# Shaping a nanobody against DNA polymerase III subunit beta

Our target is DNA polymerase III subunit beta from Pseudomonadota, possibly just one domain of it.

Target sequence: MDKQDIINFLSEHKALLQARFGVQKIGLFGSYVREQQTPQSDIDIVVELVSDNTFQSFFELKEYLEAAFQAPVDLGVESSLKPVVAEQIKTEVVYA

Starting nanobody, numbered sequentially along the chain: QVQLVESGGGLVQAGGSLRLSCAASGFTISTLDVHWYRQAPGKEREWVAAIIGSGGSTHYADSVKGRFTISRDNAKNTVYLQMNSLKPEDTAVYYCNVDLISRASGYAKYWGQGTQVTVSA

Predicted structure:
Amino acid sequence: MDKQDIINFLSEHKALLQARFGVQKIGLFGSYVREQQTPQSDIDIVVELVSDNTFQSFFELKEYLEAAFQAPVDLGVESSLKPVVAEQIKTEVVYA
Amino acid sequence: QVQLVESGGGLVQAGGSLRLSCAASGFTISTLDVHWYRQAPGKEREWVAAIIGSGGSTHYADSVKGRFTISRDNAKNTVYLQMNSLKPEDTAVYYCNVDLISRASGYAKYWGQGTQVTVSA
């Protein structure tokens, strides 16, 4: 499982992710996007969500992705990131 | 030898109903995410519905919500799409799909050959 596998999976499932969790935007960053991952690496993902209960949708999405990938997912809401972190992610993020 | 076979398509009048079947062989679908997609002539394939994992939660595109119902019979290794209140815009080839992703194998997609649904005015 590499960068392109994850991007293709997210892209192909975008309609489901929107319908189930309210995903408006989803991107990959971190070691997977840099192709420097190890077998122990987390999958670093940023999202924007629009749902009636954003907190519940966030945790359900995290659990879904971890079950699908069979790997830890570090999930973040892009608009809630500190400005320095948000700018760092922008330099490498790949949106599905 | 992994195979998905769709059946149950046909010609139906608007307002009518059809039930599609997706029979799996060579693997067990009871713990997998199973999706229905459709593709009308000259259009991109669009997602329709999904039944998720062993828990079996169901999700639908807005265009079919309230009219279509996805279900699963684990004993028959088969997923169904019950389509009610059919409209001419539901006319398409319907495909079932199982996608797998893992650290070892990467991303693998399995599709059936499709079944034609035609809804006349």
């Amino acid at each position: 499982m590499d960068k392109q596998d994850i991007i293709n999976f997210l892209s192909e499932h975008k309609a489901l992710l929107q319908a189930r969790f309210g995903v408006q935007k989803i991107g990959l960053f971190g070691s997977y996007v840099r192709e420097q991952q190890t077998p122990q690496s987390d999958i670093d993902i940023v999202v924007e969500l629009v749902s009636d209960n954003t907190f519940q949708s966030f945790f359900e999405l995290k659990e879904y992705l971890e079950a699908a990938f069979q790997a830890p997912v570090d999930l973040g809401v892009e608009s809630s990131l500190k400005p320095v972190v948000a700018e760092q992610i922008k330099t490498e993020v790949v949106y599905a | 030898q992994v195979q998905l076979v769709e059946s149950g398509g046909g010609l139906v009048q608007a307002g009518g109903s059809l039930r599609l079947s997706c029979a799996a062989s060579g693997f067990t679908i009871s713990t997998l995410d199973v999706h229905w997609y459709r593709q009308a002539p000259g259009k991109e394939r669009e997602w329709v519905a999904a039944i998720i994992g062993s828990g079996g939660s169901t999700h639908y595109a807005d265009s079919v919500k309230g009219r279509f119902t996805i279900s699963r019979d684990n004993a028959k290794n088969t997923v169904y799409l019950q389509m009610n209140s059919l409209k001419p815009e539901d006319t398409a080839v319907y495909y079932c799909n199982v996608d797998l992703i893992s650290r070892a194998s990467g991303y693998a997609k399995y599709w059936g050959q499709g079944t034609q649904v035609t809804v006349s005015a």

Every structure and binding effect here comes from computation, and none has been measured.

## Variant 1

We begin with two binder substitutions, alanine 50 to glutamine in CDR2 and aspartate 99 to asparagine in CDR3. Predicted affinity falls. Originally, Ala50 grazes the target's Leu16 and Asp99 rests against its His13. The variant has no reliable pose, and we cannot yet separate the two effects.

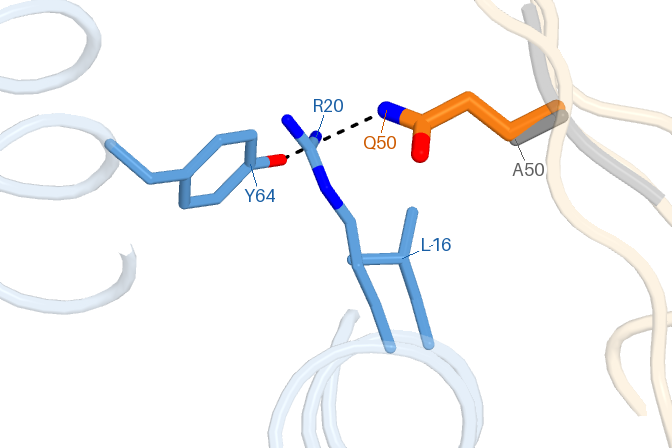
Alanine 50 to glutamine, with the old side chain gray, the new one orange, and target Leu16, Arg20 and Tyr64 blue. Here and below, any dashes link polar atoms that lie close in one sampled model; the discussion ignores those that don't recur across predictions.

## Variant 2

Back on the starting design, we change isoleucine 52 to aspartate in CDR2. This is predicted to bind more weakly. Ile52 lies against target Leu16 and Arg20, while the variant cannot be placed with confidence. An acid might pair with arginine, but the nonpolar contact probably matters more.

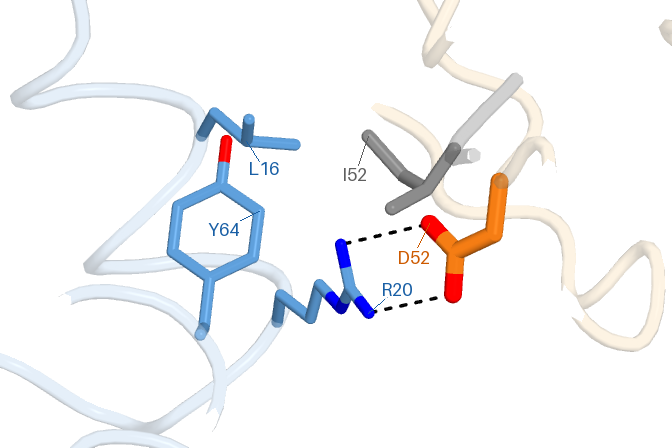
Isoleucine 52 to aspartate, near target Leu16, Arg20 and Tyr64.

## Variant 3

Next comes alanine 108 to arginine in CDR3. The predicted effect is positive, and this becomes the running best. Neither side chain touches the target consistently, but the binder's Lys109 now leans against its salt-bridge partner, target Glu12. The benefit may be indirect.

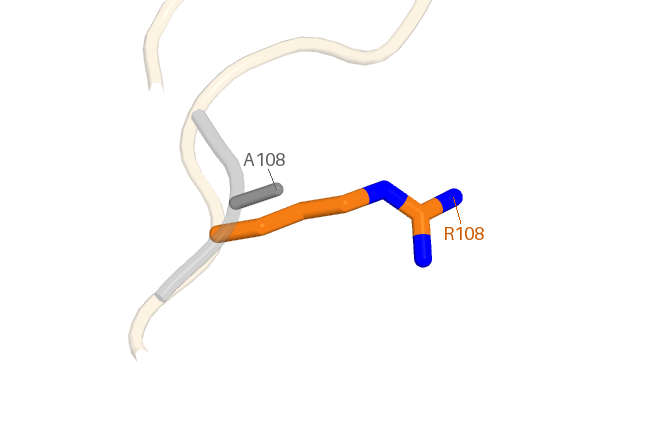
Alanine 108 to arginine, with no target residue near enough to draw.

## Variant 4

Next door, we change lysine 109 to histidine. Predicted affinity is about the same, so lysine stays. The salt bridge to target Glu12 becomes a hydrogen bond, and the binder's Asp99 now sits close to that like charge. Binder Tyr107 gains a hydrogen bond to Glu12 but loses its backbone bond to target Asp5. These gains and losses may cancel.

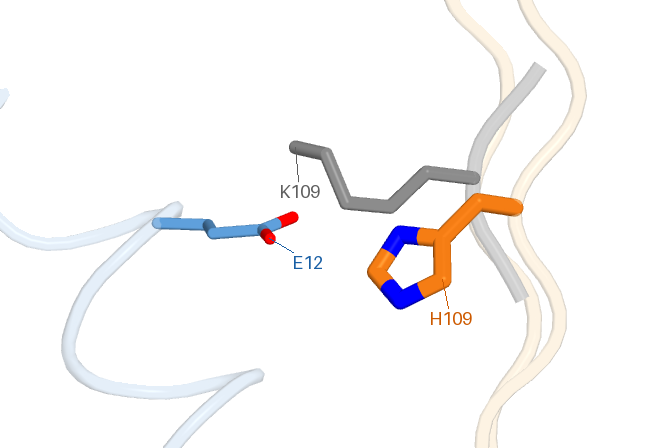
Lysine 109 to histidine, beside target Glu12.

## Variant 5

Now take isoleucine 101 to tyrosine, also in CDR3. Predicted affinity falls sharply. Ile101 nestles among the target's Met1, Asp5, Phe9 and Phe69, a mostly hydrophobic patch. Tyrosine yields no dependable pose, perhaps because its longer, hydroxyl-tipped side chain does not fit.

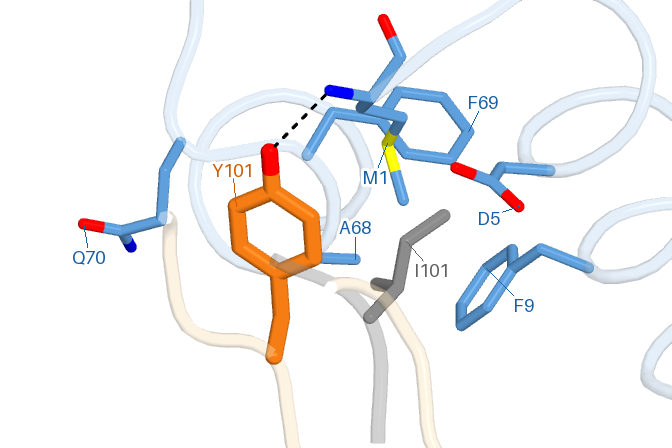
Isoleucine 101 to tyrosine, among target Met1, Asp5, Phe9 and Phe69.

## Variant 6

We pair serine 57 to histidine in CDR2 with tyrosine 107 to valine in CDR3. The predicted effect is strongly negative. Ser57 only brushes target Arg20, whereas Tyr107 spreads across target Asp5, Asn8, Phe9 and Glu12. Valine could hardly cover that stretch of helix, but the pose is uncertain and either substitution could be responsible.

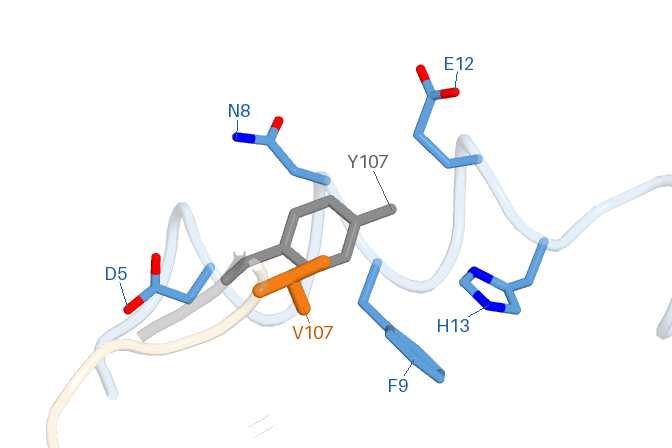
Tyrosine 107 to valine, overlaid on the earlier pose, with target Asp5, Asn8, Phe9 and Glu12.

## Variant 7

What about serine 57 to arginine alone? It is predicted to bind far more weakly. No convincing pose emerges, and a large positive group may be unwelcome where serine skims target Arg20. Position 57 is therefore sensitive too, which cautions against blaming only valine in variant 6.

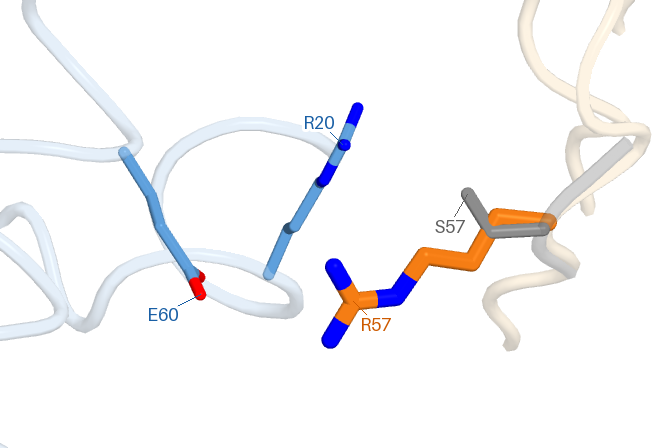
Serine 57 to arginine, near target Arg20 and Glu60.

## Variant 8

We return to aspartate 99 to asparagine, now by itself. Predicted affinity rises sharply, giving a new running best. Asn99 stays against target His13 and adds a hydrogen bond to it, while binder Tyr107 gains one to target Glu12. The amide keeps aspartate's shape and probably relieves repulsion near that glutamate. In hindsight, glutamine 50 looks like the liability in variant 1.

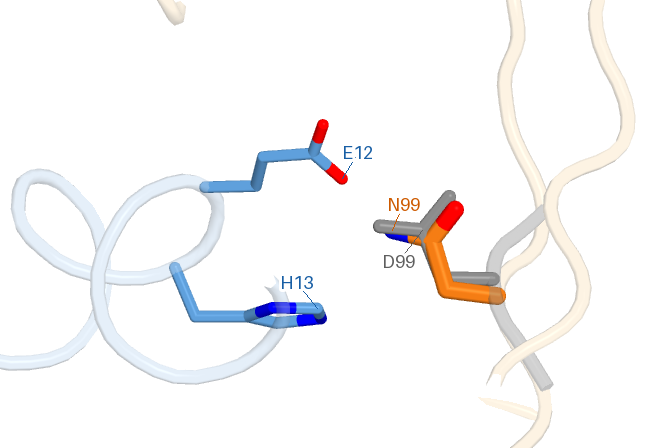
Aspartate 99 to asparagine, beside target Glu12 and His13.

## Variant 9

In CDR3 we combine isoleucine 101 to tryptophan with arginine 103 to isoleucine. Predicted affinity falls steeply. Arg103 hydrogen-bonds to target Tyr32 and the backbones of target Pro39 and Ser41, which isoleucine's side chain cannot do. Tryptophan may also overfill the patch that holds Ile101. With no trustworthy pose, both explanations remain open.

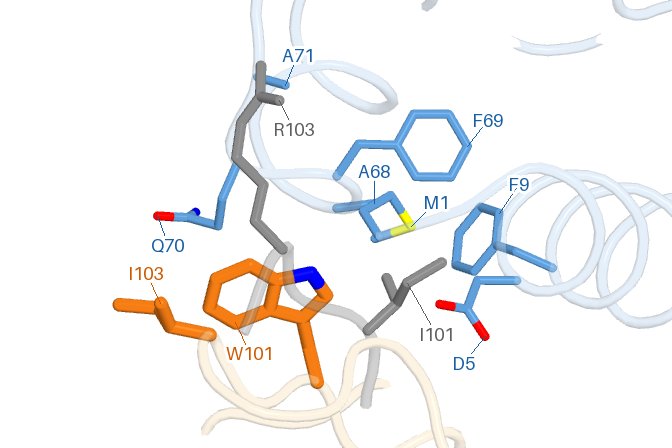
Isoleucine 101 to tryptophan and arginine 103 to isoleucine, near target Met1, Phe9, Phe69 and Ala71.

## Variant 10

Then we try isoleucine 101 to arginine. The predicted effect is large and negative. The binder adopts a different pose, and Arg101 has no lasting contact to replace those with target Met1, Asp5, Phe9 and Phe69. That patch seems to prefer a compact hydrophobic side chain.

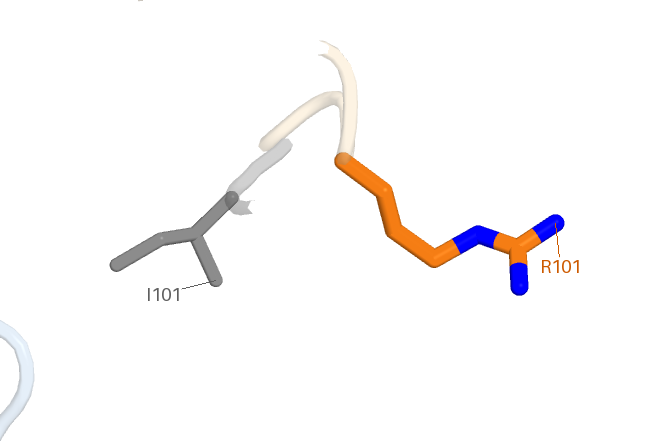
Isoleucine 101 to arginine, with the old binder overlaid on the new pose and no target residue near enough to draw.

## Variant 11

Here are two CDR3 substitutions, serine 105 to glutamate and lysine 109 to arginine. The variant is predicted to bind more tightly, and both join the running best. Position 105 makes no persistent contact before or after, and Arg109 keeps lysine's packing and salt bridge with target Glu12. The contacts do not explain the gain or reveal which substitution supplies it.

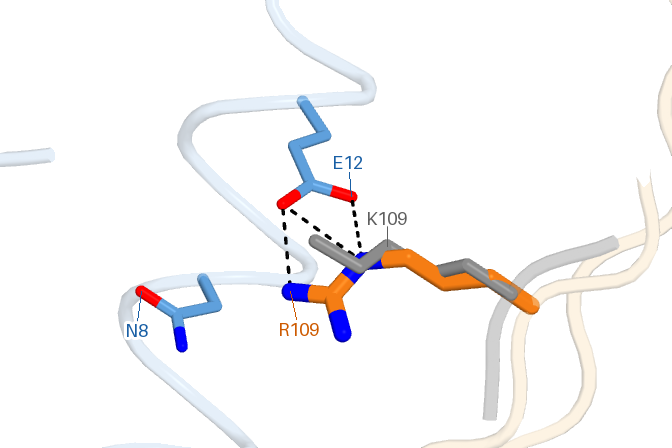
Lysine 109 to arginine, near target Asn8 and Glu12.

## Variant 12

We lengthen asparagine 99 to glutamine, and predicted affinity falls. Both amides touch target His13 and hydrogen-bond to it, so the contacts offer no explanation. Possibly the longer, more flexible side chain costs more to hold in place.

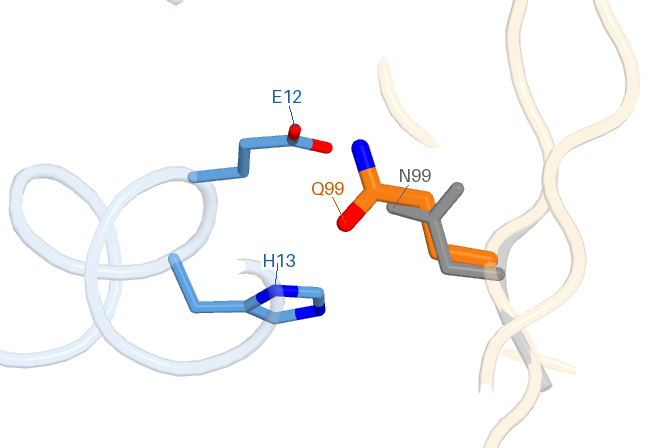
Asparagine 99 to glutamine, beside target Glu12 and His13.

## Variant 13

Moving to CDR1, we change aspartate 33 to methionine. This is predicted to bind much more weakly. In the running best, Asp33 scarcely reaches target Tyr64, whereas Met33 meets target Phe9 and Ala68. CDR2 adjusts too: Ile52 gains contact with target Tyr64, and His59 leaves target Leu16 while gaining a hydrogen bond to target Arg20. That rearrangement may cost more than the new contacts return.

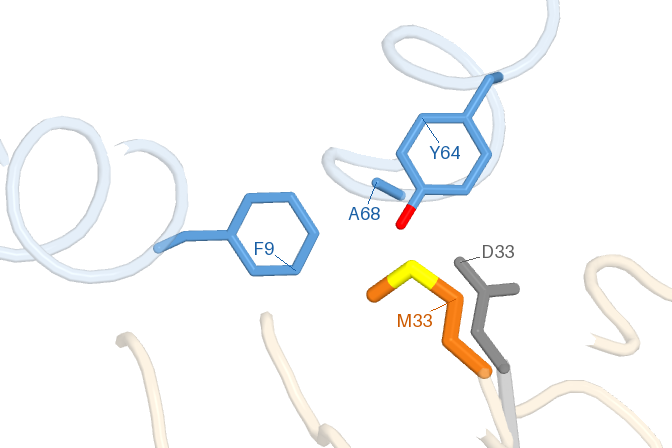
Aspartate 33 to methionine, with the old binder overlaid on the new pose, near target Phe9, Tyr64 and Ala68.

## Variant 14

Suppose we reverse the charge, aspartate 33 to lysine. Predicted affinity falls a long way. We have no credible pose to inspect, but a long, charged side chain may be hard to accommodate beside target Tyr64.

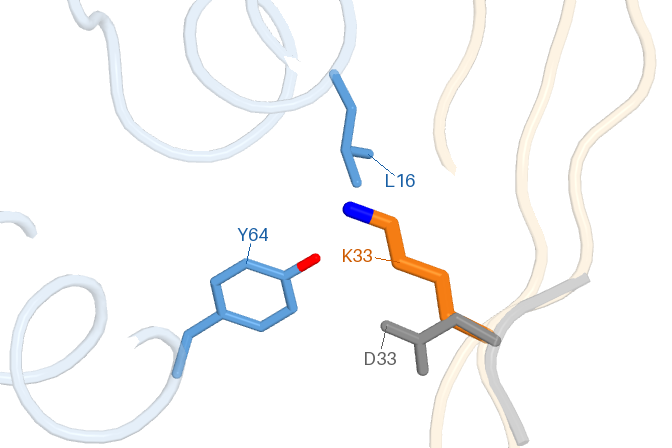
Aspartate 33 to lysine, overlaid on the earlier pose, with target Leu16 and Tyr64.

## Variant 15

Back in CDR3, we try asparagine 99 to histidine. The predicted effect is negative. The ring presses against target Glu12 and His13 but loses the hydrogen bond to His13. Since glutamine keeps that bond and also falls short, the site probably favors asparagine's size as well as its chemistry.

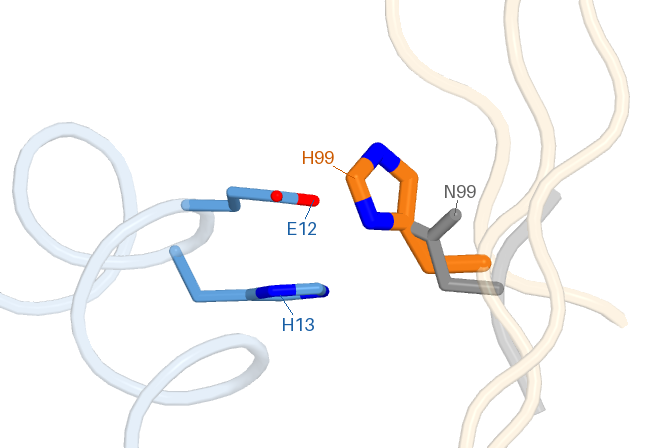
Asparagine 99 to histidine, beside target Glu12 and His13.

## Variant 16

With aspartate 33 to tryptophan, the binder is predicted to bind more weakly. A glancing contact becomes a broad one, spanning target Phe9, His13, Leu16, Tyr64 and Ala68, but binder Ile52 comes away from target Arg20. The ring may win its space at a neighbor's expense.

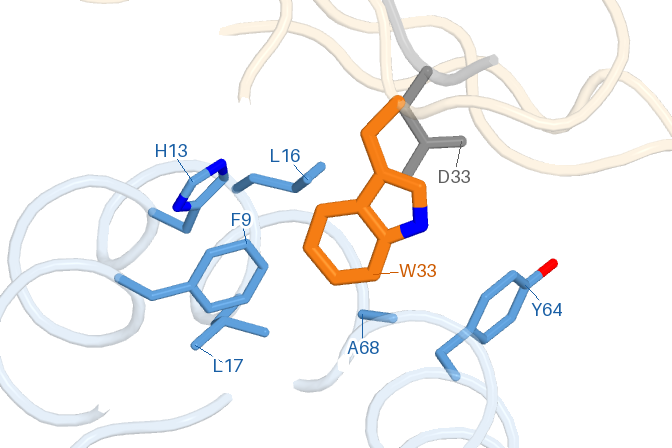
Aspartate 33 to tryptophan, among target Phe9, His13, Leu16, Tyr64 and Ala68.

## Variant 17

Now we combine aspartate 33 to arginine with arginine 103 to lysine. Predicted affinity falls heavily, and the pose is unresolved. Lysine keeps the charge but may miss arginine's hydrogen bonds to target Tyr32, Pro39 and Ser41. Yet variant 14 suggests that a positive residue at binder position 33 could be enough to explain the loss.

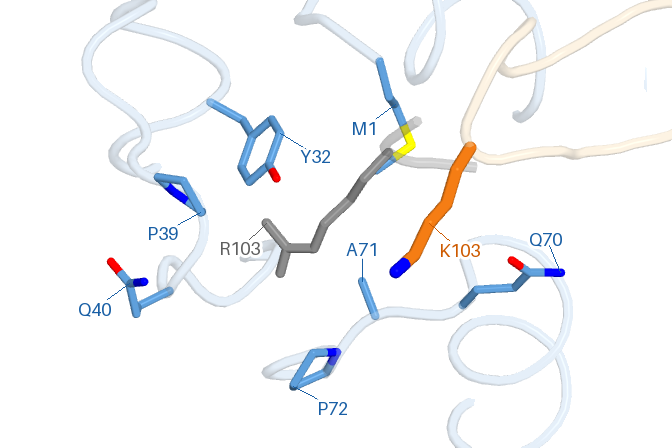
Arginine 103 to lysine, overlaid on the earlier pose, with target Met1, Tyr32, Pro39 and Ala71.

## Variant 18

In CDR2, we change alanine 50 to tryptophan. The predicted effect is negative. Where alanine hardly touches, Trp50 covers target Leu16 and Arg20, and some contacts appear elsewhere. However, the binder's framework loosens: Tyr37 loses its hydrogen bond to the backbone of target Glu12, and Trp47 leaves target Ala15 and Ala19. As with glutamine, extra bulk here probably interferes with seating.

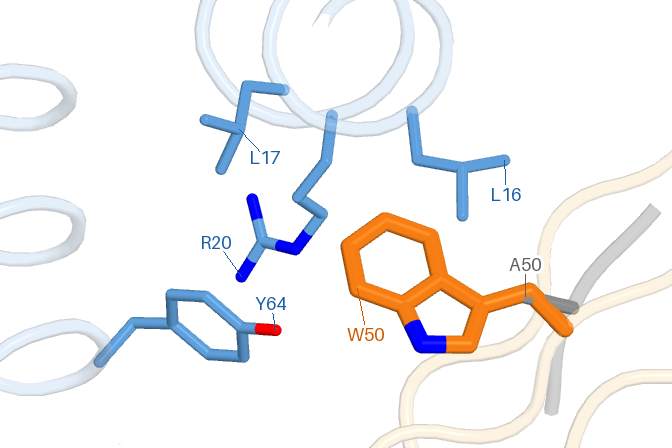
Alanine 50 to tryptophan, near target Leu16, Leu17, Arg20 and Tyr64.

## Variant 19

Consider aspartate 33 to leucine. Predicted affinity falls. Leu33 reaches beyond aspartate's faint contact to settle against target Tyr64, Ala67 and Ala68, and the pose shifts. Despite new contacts, including a hydrogen bond from binder His35 to target Tyr64, binder Tyr37 and Trp47 lose the same ones as in variant 18. Those losses may outweigh the gains.

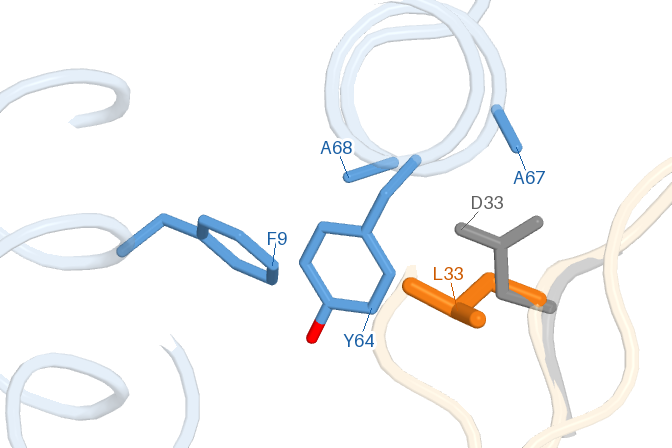
Aspartate 33 to leucine, with the old binder overlaid on the new pose, near target Tyr64, Ala67 and Ala68.

## What this target wants

The overall best is variant 11, predicted to bind far more tightly than the start. It carries aspartate 99 to asparagine, serine 105 to glutamate, alanine 108 to arginine and lysine 109 to arginine.

Final sequence: QVQLVESGGGLVQAGGSLRLSCAASGFTISTLDVHWYRQAPGKEREWVAAIIGSGGSTHYADSVKGRFTISRDNAKNTVYLQMNSLKPEDTAVYYCNVNLISRAEGYRRYWGQGTQVTVSA

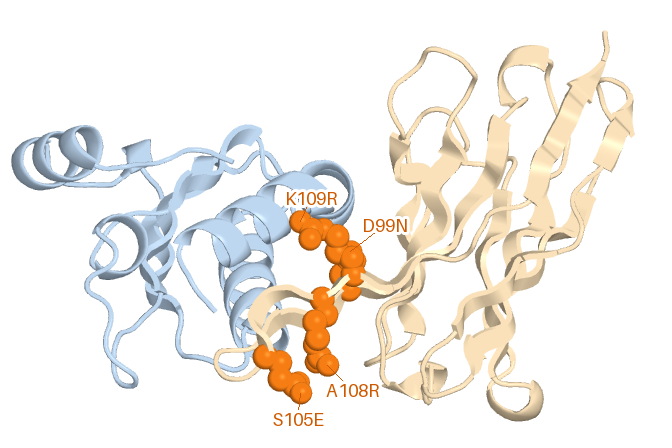
The final complex, with the target pale blue, the binder pale orange and the substituted side chains as orange spheres.

In the binder's CDR3, the predictions favor a short neutral amide at 99 against target His13, and a compact hydrophobe at 101 against target Phe9 and Phe69. The best model also keeps Arg103 bonded to target Tyr32 and the nearby loop, and Tyr107 along the target helix, although neither is tested alone. Arginine at 108 helps without steady contact. Arginine at 109 pairs with target Glu12, but its benefit cannot be separated from that of binder Glu105.

Elsewhere, the predictions favor keeping binder Trp47, Ile52 and His59 packed around target Leu16, with binder Tyr37 bonded to the target backbone. On the binder, they disfavor bulk at 50, an acid at 52, arginine at 57, larger residues at 99 or 101, and hydrophobic or positive replacements for Asp33. Added contact tends to be a poor bargain here when it displaces contacts the binder already has.